Side-chain changes in a minibinder against a Blautia DUF6933 domain

The starting design was a helical minibinder of 67 residues, modelled with its third helix lying along a DUF6933 domain-containing protein from Blautia. All structures and effects described here came from computation rather than experiment.

Target sequence: MEIGATKAVQNRLKTTKIEESNGASLVFCWDTHLTKIKGRNVLFIVNASNRYTIAMTDIEPRNWNCYAMYISRVIYGMMQEMGYSEDQIGQYFKMSGDTIVTKTHGKKAVGGINRMVMDTQYFDKKLEKETKYQWELSEYLNRDICKPEGFDAYGYPSELFKLDMERLGIATKRKPVGEILCN

Starting binder sequence: MESKREQIMELLKEINPEGRNEKVESLSDEEFLNVVKFGLEYDYERYKEIIGEPKVKKMIELYRALQ

Computed backbone of the complex, before any changes:
Amino acid sequence: MEIGATKAVQNRLKTTKIEESNGASLVFCWDTHLTKIKGRNVLFIVNASNRYTIAMTDIEPRNWNCYAMYISRVIYGMMQEMGYSEDQIGQYFKMSGDTIVTKTHGKKAVGGINRMVMDTQYFDKKLEKETKYQWELSEYLNRDICKPEGFDAYGYPSELFKLDMERLGIATKRKPVGEILCN
Amino acid sequence: MESKREQIMELLKEINPEGRNEKVESLSDEEFLNVVKFGLEYDYERYKEIIGEPKVKKMIELYRALQ
Repeated sequence: MEIGATKAVQNRLKTTKIEESNGASLVFCWDTHLTKIKGRNVLFIVNASNRYTIAMTDIEPRNWNCYAMYISRVIYGMMQEMGYSEDQIGQYFKMSGDTIVTKTHGKKAVGGINRMVMDTQYFDKKLEKETKYQWELSEYLNRDICKPEGFDAYGYPSELFKLDMERLGIATKRKPVGEILCN
Repeated sequence: MESKREQIMELLKEINPEGRNEKVESLSDEEFLNVVKFGLEYDYERYKEIIGEPKVKKMIELYRALQ
């Protein structure tokens, strides 16, 4: 798995080696950015293929010091909440290969992060104080229509992530209800 | 297209009142139909829960008429 770090994230990483990209498939690339949202530091974790977004607050020093492990655990927890089995999550991480921290995965990936950051201004609720994982903000962002780099057509990140899991052969391909709609 | 697209757009606004509806409204007809198709194919159960099955069936009829 390749964890891309913007300059803002790199400034928080003290001992983490920033490695060169291995050319991993975009579905295994997550670009990360730190910025202030509503007076709080928010870490955005954005998939380079499907733009699935995780918003985290209150990143502790131990998490910065073990950044690759921290991001991997956050993604694991997200996939559990989406209803994937331990076997399915294990397949995803096995296919992703060794986890490294890299620079970001190009202009389209950075543009995707910037759009997600900007879109937080339309989220009318306060950030959750009792949790680090900002589920409501993340869900709001993941339902906005987009055309991310891994796809040829519009969709939204929550469903495009599921389509990537189907394309990887980890999840069973759904028979779209719209098959009834289109001949 | 204009009247049927507008009817679909009103249904999408009922589904996503807090969403970026201006973004969807600004799309080309081809891109708009792609977004509608995506929602009907992959988000059908949520659409049905929010606006009810009769309105989803109406959206399907409008979509088919625009193809």

In that helix, binder Val35 rested against target Ile145 and Tyr154, while Phe38 and Tyr42 covered the target surface around Glu159, Leu160 and Leu163. On one side, binder Arg20 and Lys23 formed salt bridges with target Asp119 and Asp144, respectively. On the other, the fourth helix met the target's C-terminal residues near Leu181. Each trial mutated the binder and was compared with the baseline, the best design up to that point.

The first trial introduced Arg20Glu, which was predicted to impair engagement with the target severely. From a binder loop, the arginine had paired with target Asp119 and lain against Tyr122 and Asp144. With glutamate, no reliable binding arrangement emerged. Placing a negative charge near these aspartates probably turned attraction into repulsion, and the starting design remained the baseline.

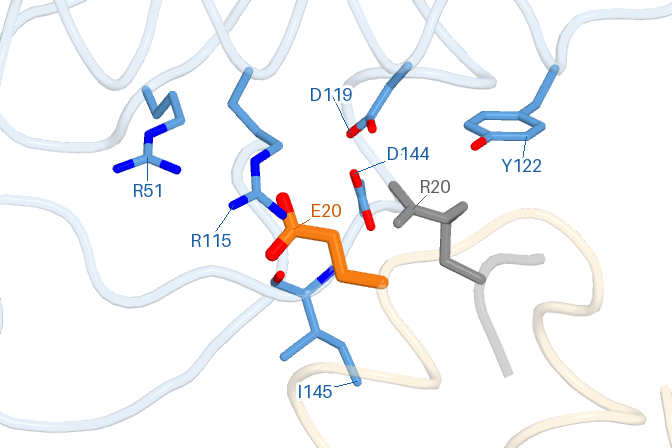
Arg20Glu is shown near target Asp119, Tyr122 and Asp144, with the old side chain in gray, the new one in orange and target residues in blue, as in all the close-ups. These views use one predicted model apiece and draw its polar contacts as dashes; some don't hold up in repeat predictions, and the text doesn't count them.

Applied to the third helix, Phe38Ile was predicted to be highly beneficial for binding. Phenylalanine had spread over target Gly155, Tyr156, Glu159 and Leu160, whereas isoleucine settled against Leu160 and Leu163, and the binder shifted. Binder Asn16 gained a hydrogen bond to the backbone of target Arg143, and Val35 reached target Tyr156. Binder Lys23 gave up its bonds to target Asp144 and the Ile145 backbone but met Tyr154. The compact aliphatic side chain may have fitted the leucines better than the ring, letting the whole helix reseat. This variant became the baseline.

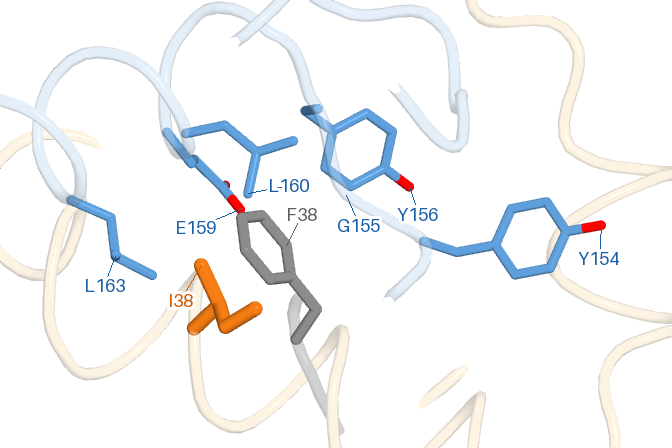
Phe38Ile is shown with target Tyr156, Glu159, Leu160 and Leu163.

The model estimated that Glu41Tyr, further along the same helix, diminished binding. Glutamate had lain against target Val177, but tyrosine contacted Leu181 instead. Binder Tyr44 moved from target Ile180 to Val177, while Leu40 lost Val177 and Ile60 lost Leu181. The ring seemed to rearrange existing hydrophobic contacts rather than add to them, and it was not retained.

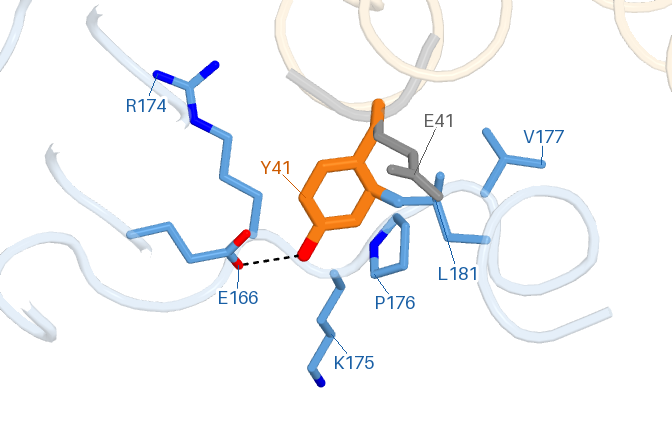
Glu41Tyr is shown with target Pro176, Val177 and Leu181.

For Glu18Gly, the predicted result was much poorer binding. This loop glutamate had only grazed target Lys125 and Tyr140, and glycine made no lasting contact. Nearby, binder Asn16 still touched target Arg143 but lost the hydrogen bond to its backbone. Such modest changes did not explain so large an effect, although added loop flexibility or the lost negative charge might have contributed. Glu18 stayed.

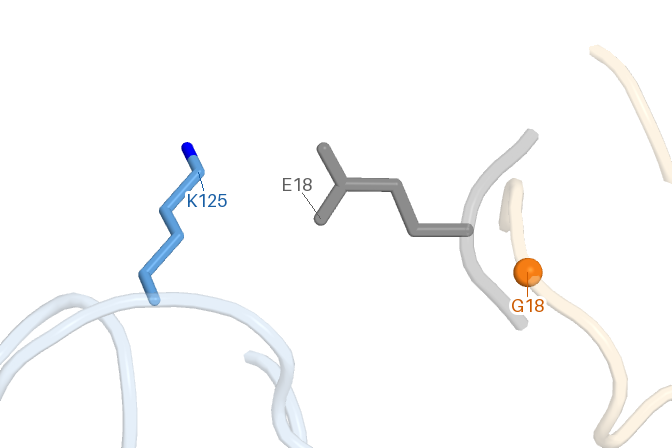
Glu18Gly is shown beside target Lys125.

With Glu61Gln in the fourth helix, engagement was expected to be preserved. Both side chains merely brushed target Leu181, so the charge apparently mattered little at this edge of the interface. The baseline was unchanged.

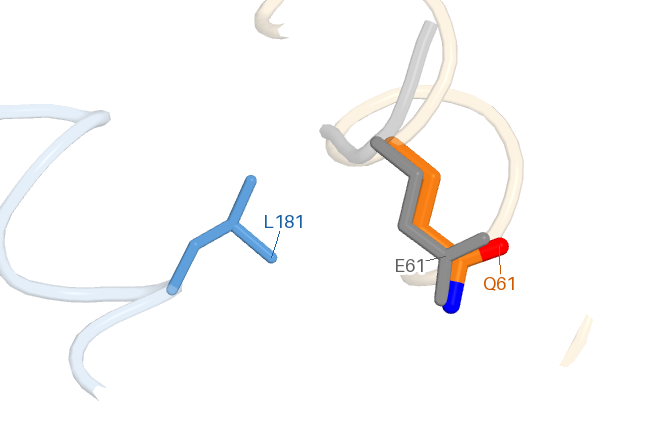
Glu61Gln is shown beside target Leu181.

Arg46Leu, in the third helix, was predicted to be strongly detrimental. The arginine had rested against target Arg143 despite their like charges, and leucine held no stable contact. Binder Asp43 also lost its salt bridge to Arg143, and the backbone of Tyr42 lost its hydrogen bond to target Lys162. Arginines can stack through their flat guanidinium groups, particularly with a carboxylate nearby, so the apparent clash may have been part of a favorable cluster. Arg46 was kept.

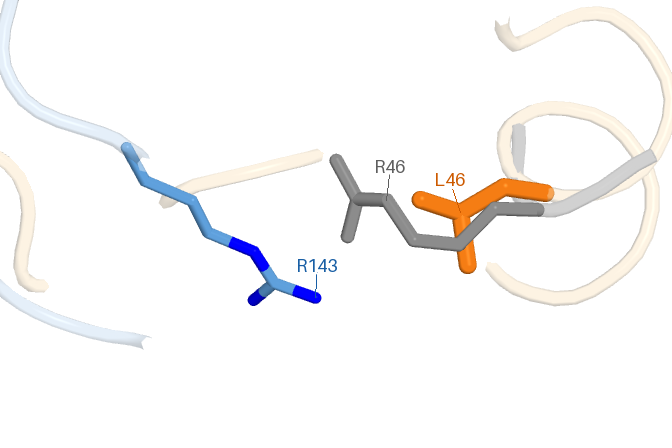
Arg46Leu is shown beside target Arg143.

By the model's estimate, Glu31Arg weakened binding. Both residues lay against target Tyr154 from the early part of the third helix. Binder Lys23, however, left that tyrosine and paired with target Asp144, while Val24 gained contact with Tyr156. The new positive charge may have displaced the lysine, though the contacts gave no clear cause for the decline. The mutation was dropped.

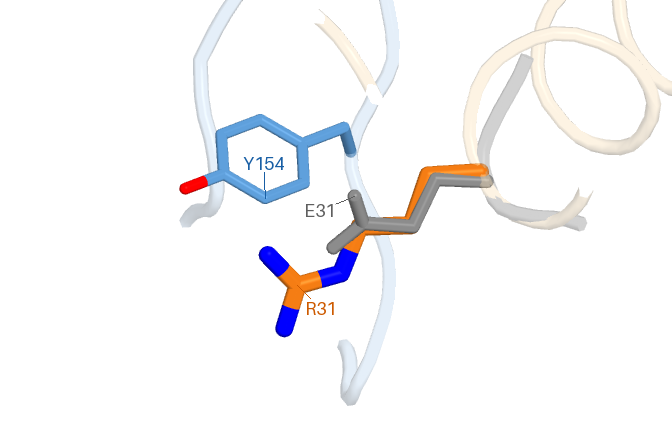
Glu31Arg is shown beside target Tyr154.

The calculations for Tyr47Asn left binding essentially unaffected. In the baseline, this third-helix tyrosine hydrogen-bonded to target Glu159, a contact the shorter asparagine did not maintain. Binder Glu41, Tyr42 and Tyr44 meanwhile gained contacts with the target loop at Lys173 and Arg174. Either the hydrogen bond was worth little or these gains offset it, and the baseline stood.

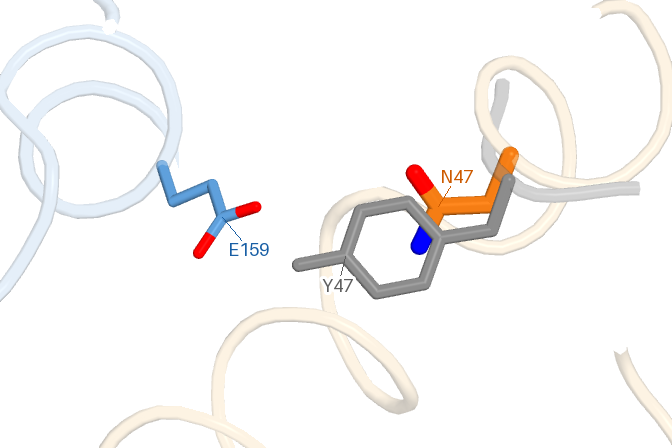
Tyr47Asn is shown beside target Glu159.

If the binder carried Glu18Ser, its engagement was likely to be greatly impaired. Serine kept a faint contact with target Tyr140 but none with Lys125. Further away, binder Val35, Tyr42 and Ile60 lost interactions with target Tyr156, Lys162 and Ile180, respectively. Because serine fared as poorly as glycine, flexibility alone was an unlikely explanation. Both lacked the reach and charge to attract target Lys125, a plausible common cause, and glutamate was again retained.

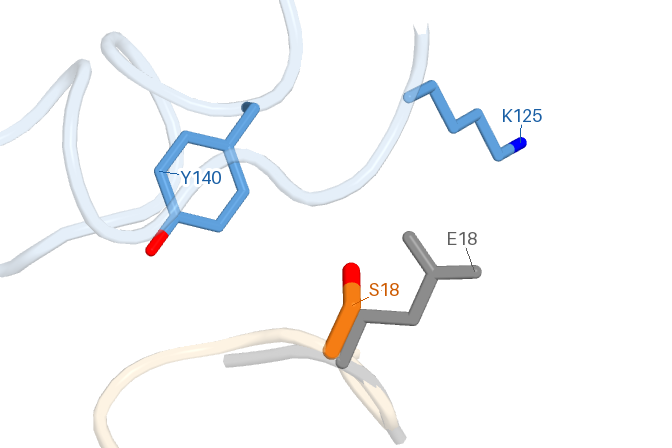
Glu18Ser is shown with target Lys125 and Tyr140.

Asp43Glu, a conservative change in the third helix, was predicted to be detrimental. Like aspartate, glutamate formed salt bridges with target Arg143 and Lys162 and touched Glu159. Yet the backbone of binder Tyr42 lost its bond to Lys162, and Lys23 exchanged target Tyr154 for Asp144. The extra methylene may have preserved the charge pairs at the cost of the helix's close fit. Asp43 remained.

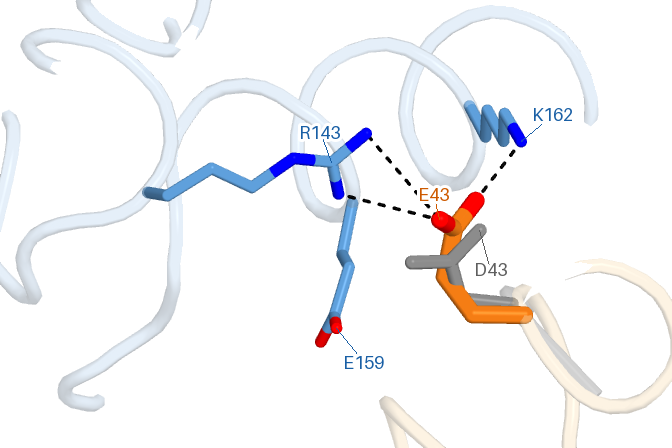
Asp43Glu is shown with target Arg143, Glu159 and Lys162.

The model indicated that Glu41Ala reduced binding. Alanine lost the contact with target Val177 and only skimmed Leu181. Binder Ile38 and Leu40 parted from target Leu163 and Val177, and Tyr42 lost a hydrogen bond to target Glu166. Since both alanine and tyrosine at position 41 had pulled that residue and Leu40 away from Val177, glutamate appeared to help seat this part of the helix, and it was kept.

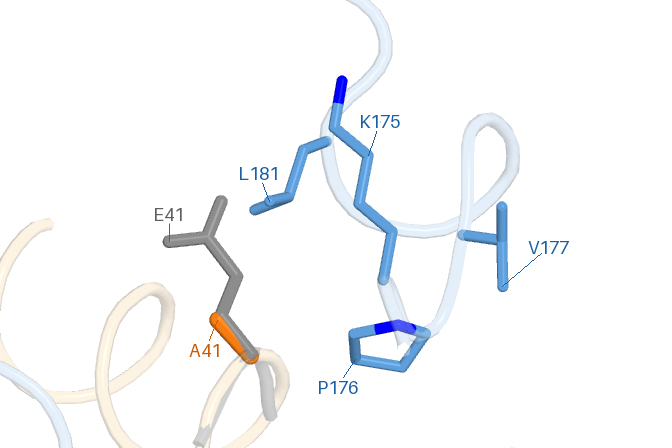
Glu41Ala is shown with target Pro176, Val177 and Leu181.

The prediction for Lys23Tyr was far poorer binding. From the second helix, the lysine had lain against target Ile145 and Tyr154, whereas the variant could not be placed on the target with any certainty. A rigid ring may not have fitted where a flexible chain did, and it could not form a salt bridge with nearby target Asp144. The baseline kept its lysine.

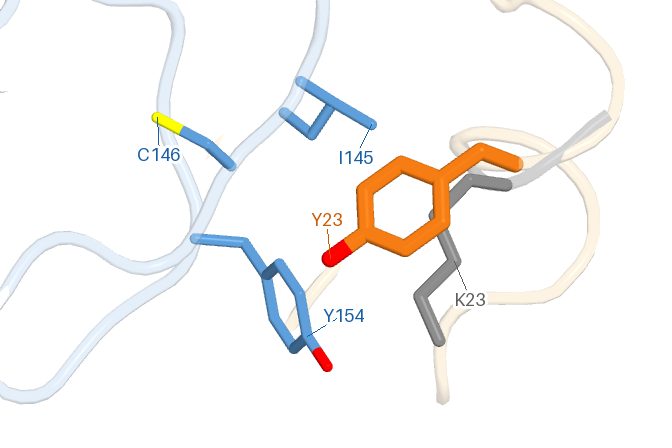
Lys23Tyr is shown near target Ile145 and Tyr154, with the variant laid onto the earlier design's pose.

A binder bearing Glu61Asp was expected to engage the target about as well as the baseline. The shorter acid lost the marginal contact with target Leu181, and binder Leu40 and Tyr42 lost interactions with target Val177 and Lys162 at no evident cost. As with glutamine, position 61 appeared peripheral, and the change was not adopted.

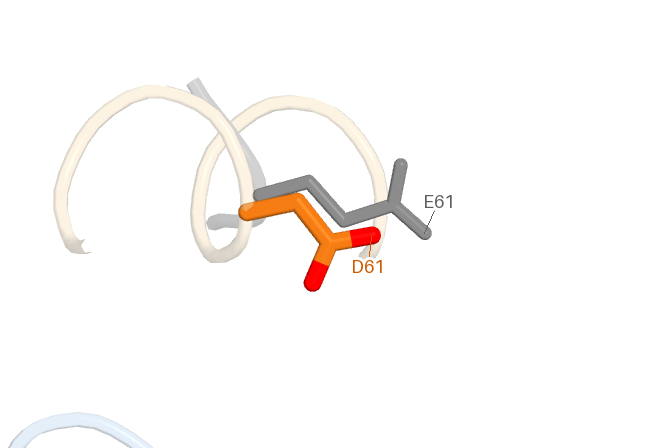
Glu61Asp is shown with no target residue close enough to be drawn.

In the second helix, Val24Ser was predicted to be unfavorable for binding. Valine had sat against target Ile145, which serine scarcely reached. The hydrogen bonds from binder Asn16 to the target Arg143 backbone and from the Tyr42 backbone to target Lys162 also disappeared. A small polar group was presumably a poor partner for the isoleucine, and Val24 was retained.

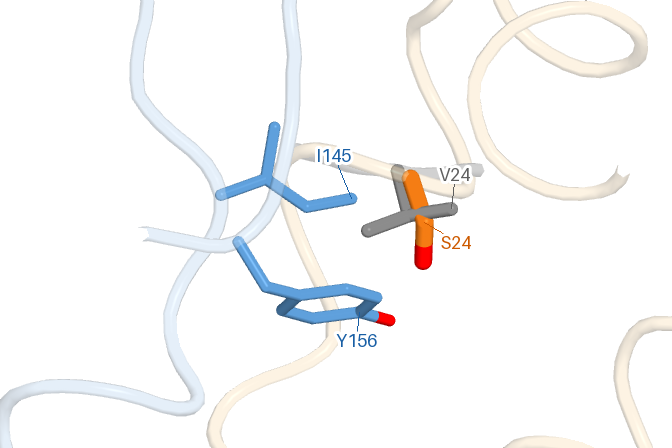
Val24Ser is shown with target Ile145 and Tyr156.

The model estimated that Arg64Lys did not appreciably change binding. Both of these fourth-helix side chains lay along target Gly178 and Leu181, and lysine added a hydrogen bond to the Gly178 backbone. Either long, basic residue seemed adequate, so the baseline stayed as it was.

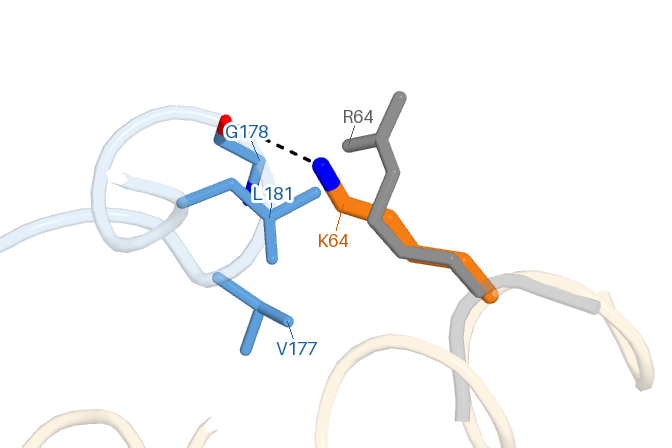
Arg64Lys is shown with target Gly178 and Leu181.

For Leu27Pro, the computed outcome was much weaker binding. The leucine, in the loop between the second and third helices, had contacted target Tyr154, and the proline variant yielded no dependable pose. Proline both shortens the hydrophobic reach and constrains the backbone, and this trial could not separate the two effects. It was not carried forward.

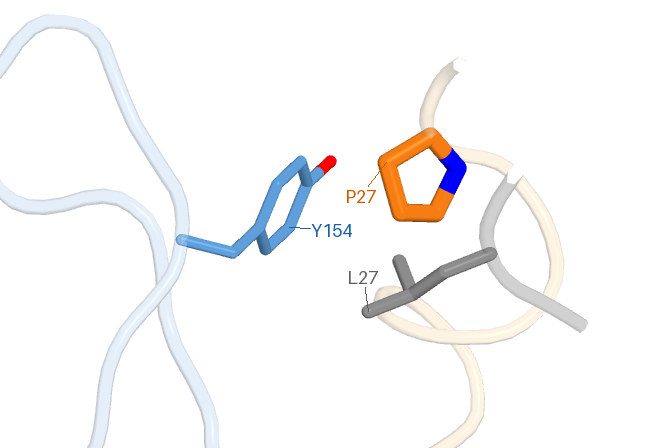
Leu27Pro is shown beside target Tyr154.

With Tyr47Arg, engagement was likely to be enhanced. The hydrogen bond to target Glu159 became a salt bridge. Elsewhere, binder Leu27 gained the contact with target Ile145 that Val35 lost, and Lys23 came near the like charge of target Arg115. As asparagine had performed about as well as tyrosine, the gain probably came from pairing a long, positive side chain with the glutamate. This variant became the baseline.

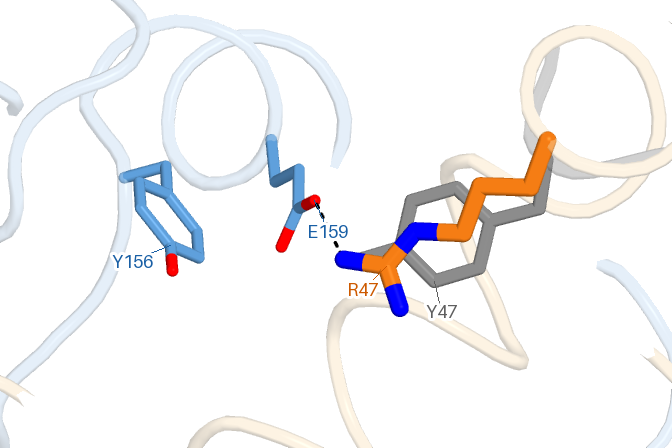
Tyr47Arg is shown with target Tyr156 and Glu159.

Applied to that baseline, Leu27Ala was predicted to be highly detrimental. Leucine had spanned target Ile145 and Tyr154, and alanine held neither. Binder Val35 regained Ile145 and Arg20 reached target Tyr140, evidently without compensating. Alanine lacks proline's backbone constraint, so the loss of the large hydrophobic side chain was the simplest explanation for both results. Leu27 was kept.

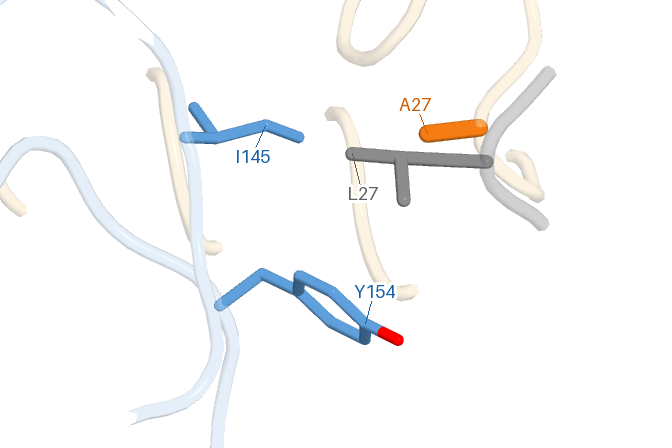
Leu27Ala is shown with target Ile145 and Tyr154.

The best design overall was therefore Phe38Ile/Tyr47Arg, with a confidently modelled interface and much better predicted binding than the starting design.

Final binder sequence: MESKREQIMELLKEINPEGRNEKVESLSDEEFLNVVKIGLEYDYERRKEIIGEPKVKKMIELYRALQ

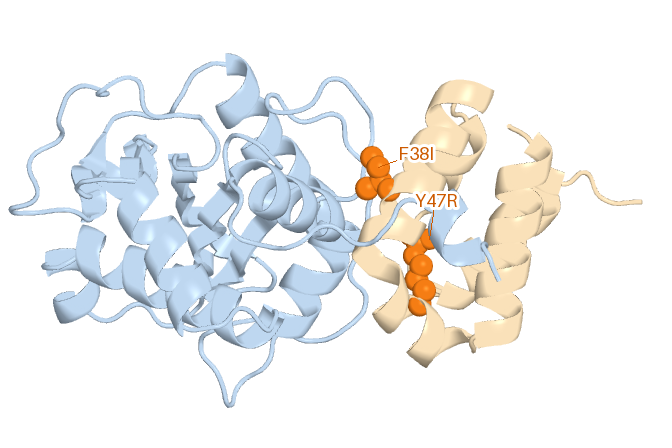
The final complex is shown with the target in pale blue, the binder in pale orange and the side chains of Phe38Ile/Tyr47Arg as orange spheres.

Taken together, the predictions favored aliphatic side chains on two hydrophobic patches of the target: isoleucine at binder position 38 near Leu160 and Leu163, and Leu27 and Val24 at the patch formed by Ile145 and Tyr154. Around these, they favored binder Arg20 opposite target Asp119, Arg47 opposite Glu159, and the short Asp43 together with Arg46 at target Arg143. They also preferred binder Lys23 by target Ile145, Glu31 by Tyr154, Glu41 by Val177 and Glu18 by Lys125. In the final model, the last two formed salt bridges with target Lys173 and Lys125, respectively. Binder positions 61 and 64 tolerated the conservative changes tried. The predictions argued against the aromatic residues tested at 23, 38 and 41, charge reversal at 20 or 31, a longer acid at 43, leucine at 46, and smaller side chains at 18, 24, 27 or 41.